# Antibody substitutions against UniProt Q58428

Target, the protein with UniProt accession Q58428: SGGKDINYIEVNYEIKKGSLFPPGFVDCNENISYNDEVVLIKDDTFLGIGRALMSGFEMKKAKHGALVNIRNVKS

Starting antibody Fv, with heavy (HC) and light (LC) chains each numbered sequentially: VH: QITLKESGPTLVKPTQTLTLTCSFSGFSLTTSGMGVGWIRQPPGKALEWLALIDYDDQKYHTTSLKTRLTISKDTSKNQVVLTMTNMDPVDTATYYCAREYYDHYSGSDYFDYWGQGTTVTVSS VL: ELVLTQPPSVSAAPGQKVTISCSGSSSNIENNYVSWYQQLPGTAPKLLIYDNNKRPSGIPDRFSGSKSGTSATLGITGLQTGDEADYYCGTFDTIRAGYVFGGGTELTVL

Predicted structure:
Amino acid sequence: SGGKDINYIEVNYEIKKGSLFPPGFVDCNENISYNDEVVLIKDDTFLGIGRALMSGFEMKKAKHGALVNIRNVKS
Amino acid sequence: QITLKESGPTLVKPTQTLTLTCSFSGFSLTTSGMGVGWIRQPPGKALEWLALIDYDDQKYHTTSLKTRLTISKDTSKNQVVLTMTNMDPVDTATYYCAREYYDHYSGSDYFDYWGQGTTVTVSS
Amino acid sequence: ELVLTQPPSVSAAPGQKVTISCSGSSSNIENNYVSWYQQLPGTAPKLLIYDNNKRPSGIPDRFSGSKSGTSATLGITGLQTGDEADYYCGTFDTIRAGYVFGGGTELTVL
């Protein structure tokens, strides 16, 4: 990941296609909006691309439900 | 053996506040992944989820009733309490409490044990 | 309108197969796990399927679940008269920040 104003989501595990749930979430750009394309990162490493299912502000508070639809995982 | 039982008044007048208690055994709301939810069912109609409280004191309420609902827990008594203000005849229903299982690793989320339900009639 | 849409009723003869559909959206069925609940007449609901396709202990394998996109399906084979009940799909909805149930499907075994 690089560049300014990126819709990033930081995770704590190696992702797979499917859903990101709260236990795997670490942090994000809170300005992300519902349905935005997001980049998933771990330890500053790009892992893949997803689609936000809620705002970044809401992601920081969520305890239940899918946060991101993970569409592409870097191979 | 996991059990849940609803208690509270069976008849309330319009505008009154309904307070329902879910008393449960066989699990604790101090255990990771445990929660209790409330679901109601008007006579002859569909299930409607109302609210949920989990072990981490996270609370969720159905959007349409959020200003009328309060949910709380007393983990030492194995009880969850639902309060619903400004009752109306359309709120006449059977009210169920159910254990929510939430697997915080996978995001699994379902209601696996249900109480028998308590019927609440709202009438003058 | 209901968040999750199910057919109001389905019917089939004993021994036959039936499916019950549940239609939702990306905020619920597509990205969250789906459960199915059976409600026999006069009783509380009972968990029938969880995590889209898993059965709790005691639920026979003639009950099955599947999911594709924003739609989930409950399948019942070898229908028995004891299967007459209302069936509800349920899942968490991320946008609504709460659980949602479908409108329910009444199964009649003729």

Every structure described here, and every gain, loss or lack of change, is computed rather than measured.

## The CDR-H3 loop and the light-chain loops

Q: The starting design, our first parent, has no reliably modelled position on the target, so its contacts are unknown. What do HC H104Y and HC G107D, both in CDR-H3, do?

A: The mutant scores below the parent and is set aside. It cannot be placed reliably either, so contacts offer no explanation.

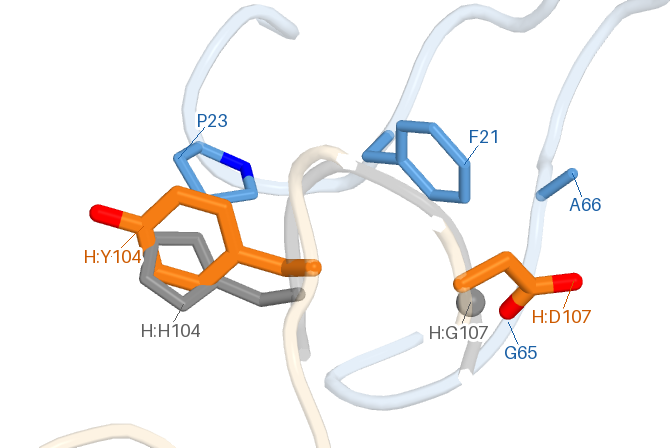
HC H104Y and HC G107D near target Phe21, Pro23, Gly65 and Ala66, with the old binder laid onto the new pose (old side chains gray, new ones orange, target residues blue). In every panel, a dashed line is a polar contact in that particular model; the text follows the consensus of the predictions, so the two can differ.

Q: What if HC H104Y is instead paired with LC I95Y in CDR-L3, where the old contacts are likewise unknown?

A: This mutant is far more likely to bind, by the model, and becomes the parent. HC Tyr104 rests against target Pro22 and Pro23, and LC Tyr95 against target Tyr34. Aromatic rings suit both proline and tyrosine surfaces, so these may be two anchors, though their contributions cannot be separated here.

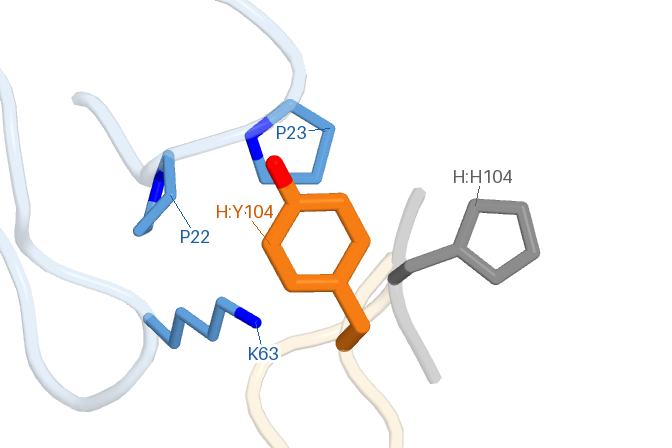
HC H104Y with target Pro22, Pro23 and Lys63.

Q: HC Tyr104 covers the two prolines, while LC Asn32 in CDR-L1 hydrogen-bonds to the backbone of target Ala66. How does HC Y104H with LC N32K fare?

A: The pair is expected to hurt greatly, and the parent stays. The model no longer settles on a binding arrangement. Histidine offers less ring surface and lysine may be too long for the backbone bond, so either could be responsible.

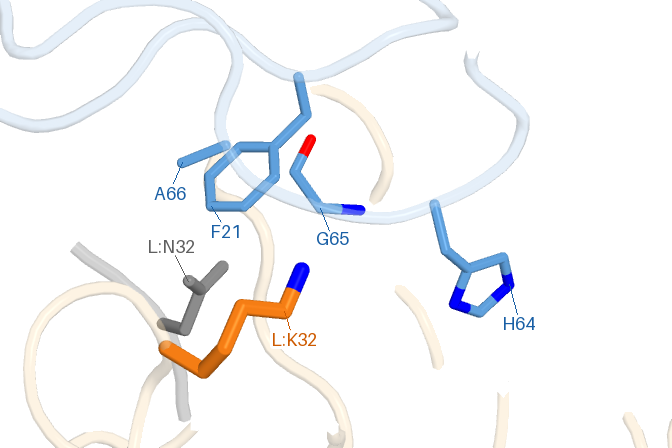
LC N32K with target Phe21, His64, Gly65 and Ala66.

Q: LC Phe92 in CDR-L3 lies against target His64 and Gly65. What follows from LC F92N alone?

A: It scores far below the parent and is dropped. No dependable complex emerges. Glycine leaves its backbone open to a flat ring, and a small, polar asparagine probably cannot cover that surface.

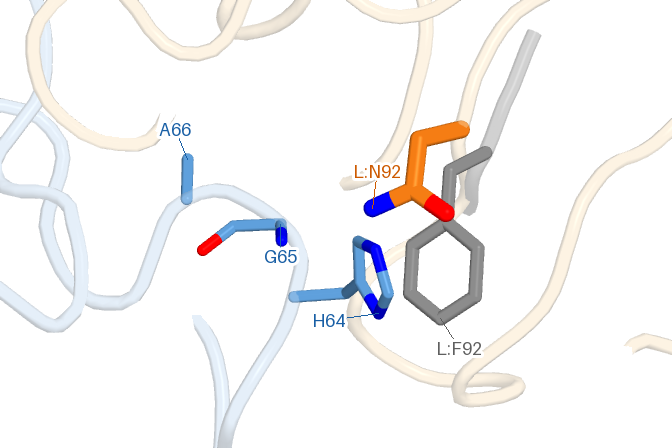
LC F92N with target His64, Gly65 and Ala66.

## Around target Lys63 and the proline pair

Q: HC Gln58 in CDR-H2 only grazes target Lys61 and Lys63. What does shortening it with HC Q58N do?

A: The mutant scores about level with the parent, which is retained. HC Asn58 and HC Tyr104 now contact target Lys63, and LC Glu30 gains a salt bridge with target Arg71, but HC Asp56 loses its bridge to Lys63. These changes may roughly cancel.

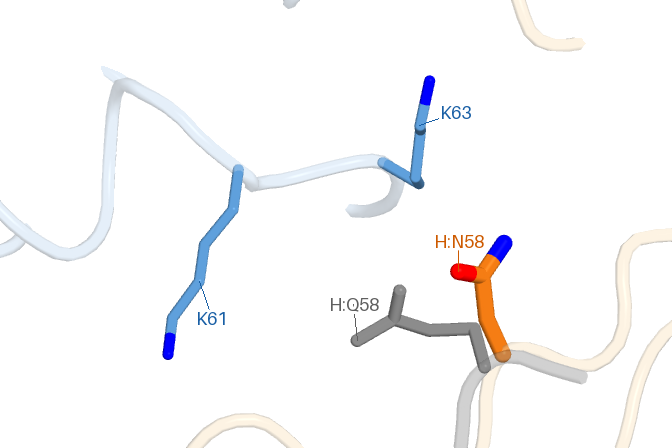
HC Q58N with target Lys61 and Lys63.

Q: HC Y104H now comes with LC N32F, replacing the ring on the target prolines and the amide bonded to target Ala66. What is the effect?

A: A large reduction in affinity is expected, so neither is kept. The antibody's placement becomes uncertain. Both mutants that restore HC His104 fare badly, which suggests the tyrosine matters, but both also remove LC Asn32.

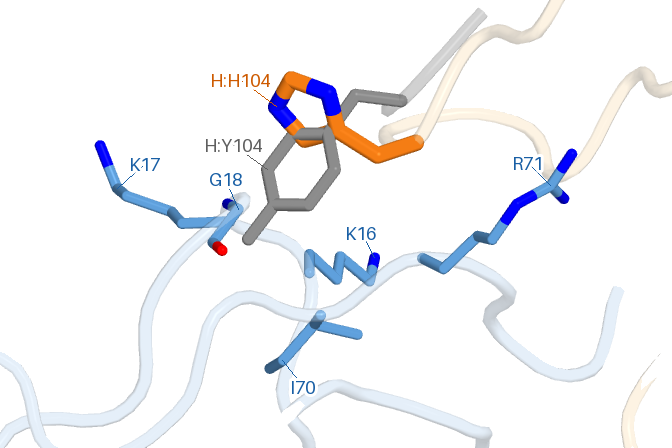
HC Y104H, with the old binder laid onto the new pose, near target Lys16, Lys17, Gly18, Ile70 and Arg71.

Q: HC Q58E puts a negative charge where glutamine brushes target Lys61 and Lys63. How does it compare?

A: It is expected to enhance affinity and is carried forward. HC Glu58 lies along target Lys63 and forms a salt bridge with it, and HC Tyr104 also reaches that lysine. Target His64 gains packing and a hydrogen bond from HC Asp109 while losing bonds to HC Tyr60 and HC Glu100. Since neutral asparagine made little difference, charge is the likely benefit.

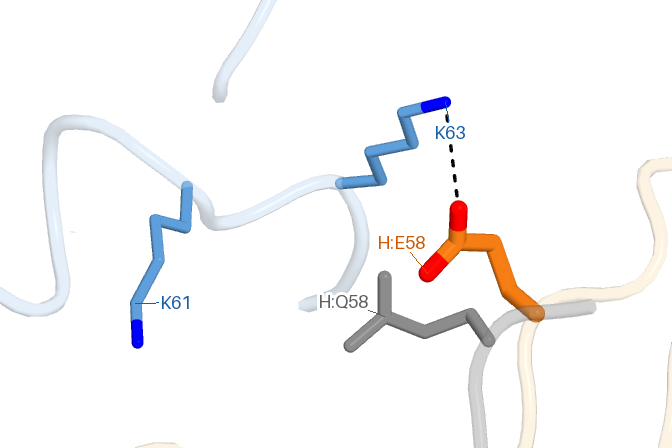
HC Q58E with target Lys61 and Lys63.

## Around target His64, Gly65 and Glu58

Q: LC Ser26 in CDR-L1 skims target Tyr34 and Leu53, and LC Phe92 covers target His64 and Gly65. What happens with LC S26W and LC F92R?

A: By the model, binding is much less likely, and the parent stands. The complex is too uncertain to read. Losing the ring fits the result for LC F92N, although a bulky tryptophan at the rim could also contribute.

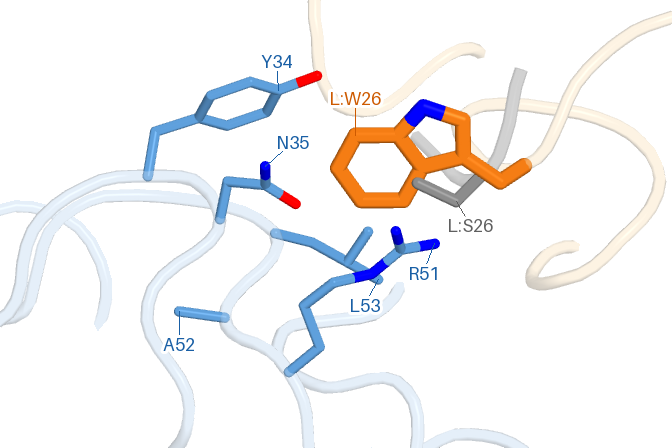
LC S26W with target Tyr34, Asn35, Arg51, Ala52 and Leu53.

Q: HC Leu52 in CDR-H2 makes marginal contact with target His64, which LC Phe92 also touches. What about introducing two histidines, HC L52H and LC F92H?

A: This mutant scores far below the parent and is discarded. Both histidines keep the contacts of the residues they replace. Elsewhere, HC Tyr104 leaves target Pro22, HC Asp54 replaces HC Asp109 in bonding to target His64, and HC Tyr102 moves its hydrogen bond along the target backbone from Lys63 to Gly65. These shifts do not clearly explain so large a drop; perhaps histidine is too polar for one or both sites.

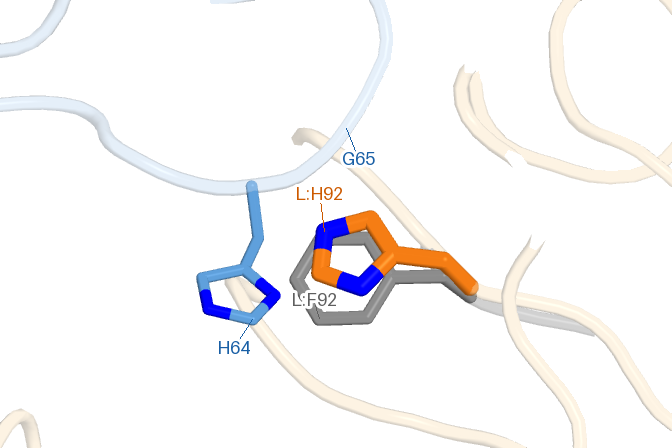
LC F92H with target His64 and Gly65.

Q: LC F92W enlarges the ring on target His64 and Gly65, while LC A97R replaces a CDR-L3 alanine with no consistent target contact. How do they do together?

A: They are expected to help, and both enter the parent. LC Trp92 covers the same two residues, and LC Arg97 forms a salt bridge with target Glu58. HC Tyr102 gains a bond to the backbone of target Gly65, while HC Asp109 loses its packing against target His64. The broader ring, the new charge pair or both could account for the gain.

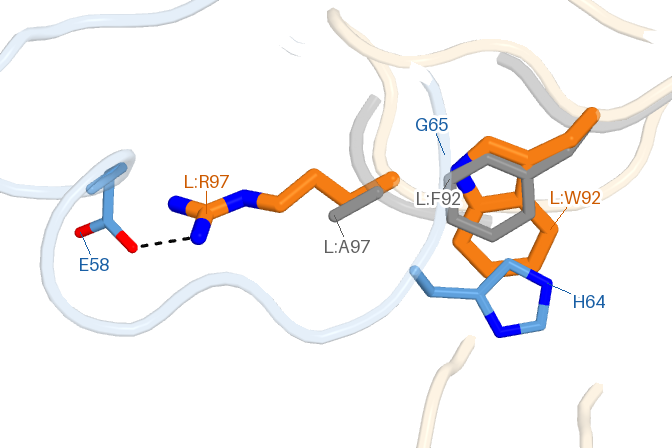
LC F92W and LC A97R with target Glu58, His64 and Gly65.

Q: LC Arg97 pairs with target Glu58. What does LC R97N do on its own?

A: It is expected to reduce affinity sharply, so arginine stays. LC Asn97 makes no lasting target contact. HC Tyr104 loses target Pro22 and Lys63, and HC Tyr102 its bond to target Gly65, although HC Glu100 and LC Ser26 gain bonds to target His64 and Tyr34, respectively. With LC Trp92 unchanged, this suggests that arginine's reach and charge matter in their own right.

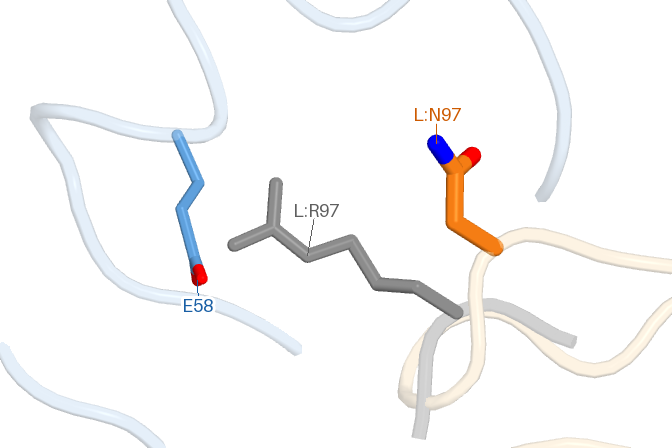
LC R97N with target Glu58.

## CDR-L3 beside target Leu53, Ala66 and Tyr34

Q: LC Thr94 sits against target Leu53 and Met54 and hydrogen-bonds to the backbone of target Ala66. What is the effect of LC T94G?

A: The model makes this mutant far less likely to bind, and it is not kept. It has no trustworthy placement on the target. Glycine removes the hydroxyl and adds flexibility, either of which could unsettle the loop.

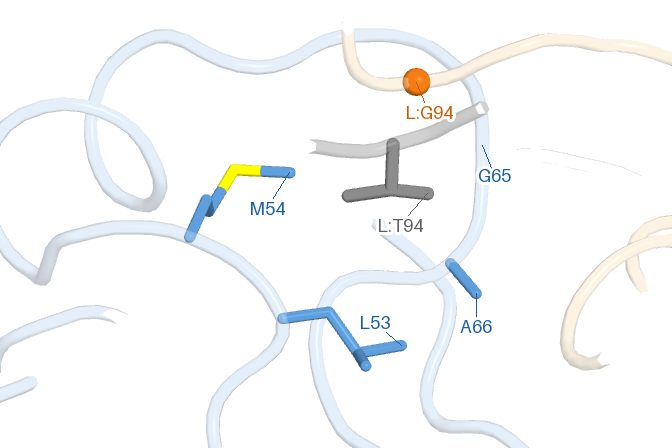
LC T94G with target Leu53, Met54, Gly65 and Ala66.

Q: LC T94S takes a methyl group from the same threonine, which touches target Leu53, Met54 and Ala66. How does it fare?

A: It scores far above the parent and replaces it. LC Ser94 keeps the bond to Ala66 but gives up the packing on Leu53 and Met54. The hydroxyl thus appears to be the useful part. The methyl may have crowded the site, though contacts alone do not explain the size of the gain.

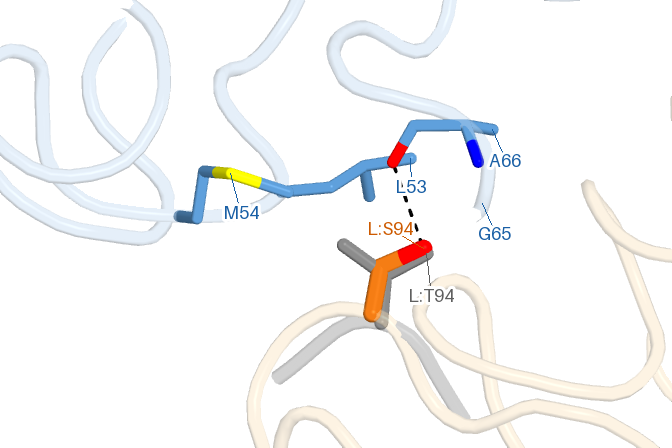
LC T94S with target Leu53, Met54, Gly65 and Ala66.

Q: LC Ser94 bonds to target Ala66, and LC Tyr95 leans on target Tyr34. What comes of LC S94M with LC Y95D?

A: Together they are expected to hurt badly, leaving the parent unchanged. LC Met94 contacts target Leu53, Gly65 and Ala66 without the hydrogen bond, and LC Asp95 finds no stable partner. HC Asp56 and HC Glu58 lose their salt bridges to target Lys63, and HC Tyr102 trades its bond to target Gly65 for contact with target Pro23. HC Tyr60 and HC Glu100 regain bonds to target His64. Losing the hydroxyl, the ring or both may shift the wider interface.

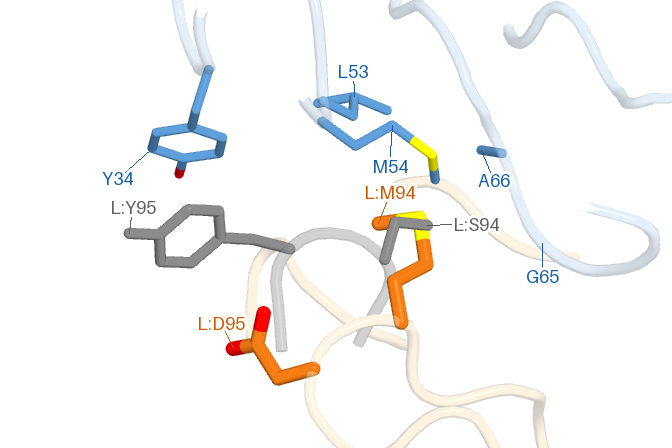
LC S94M and LC Y95D with target Tyr34, Leu53, Met54, Gly65 and Ala66.

## The whole interface

The best design carries HC Q58E and H104Y with LC F92W, T94S, I95Y and A97R. It scores far above the start, and its interface is predicted with confidence.

Its sequence: VH: QITLKESGPTLVKPTQTLTLTCSFSGFSLTTSGMGVGWIRQPPGKALEWLALIDYDDEKYHTTSLKTRLTISKDTSKNQVVLTMTNMDPVDTATYYCAREYYDYYSGSDYFDYWGQGTTVTVSS VL: ELVLTQPPSVSAAPGQKVTISCSGSSSNIENNYVSWYQQLPGTAPKLLIYDNNKRPSGIPDRFSGSKSGTSATLGITGLQTGDEADYYCGTWDSYRRGYVFGGGTELTVL

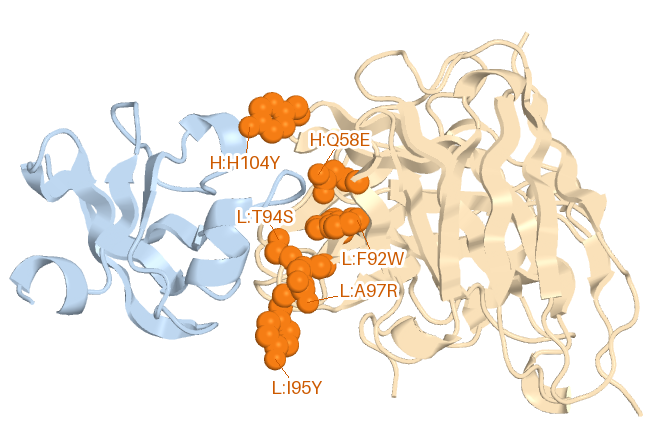
The final complex, with the target pale blue, the binder pale orange and side chains that differ from the start as orange spheres.

The predictions favor aromatic rings on three target patches: HC Tyr104 and Tyr105 at the proline pair, LC Tyr95 at Tyr34, and LC Trp92 at His64 and Gly65, where HC Tyr60 and Tyr102 also meet His64. They favor complementary charges too, with HC Asp56 and Glu58 facing target Lys63 and LC Arg97 facing target Glu58.

Small polar side chains supply hydrogen bonds: LC Ser94 and Asn32 to the backbone of target Ala66, LC Asn31 to target Ser19, and HC Asp109 to target His64.

Single substitutions argue against asparagine at LC 92 or 97 and glycine at LC 94, where serine is also preferred to threonine. Less certainly, because they were tested only in pairs, the predictions disfavor histidine at HC 104, arginine or histidine at LC 92, bulky residues at LC 32 or 94, and aspartate at LC 95.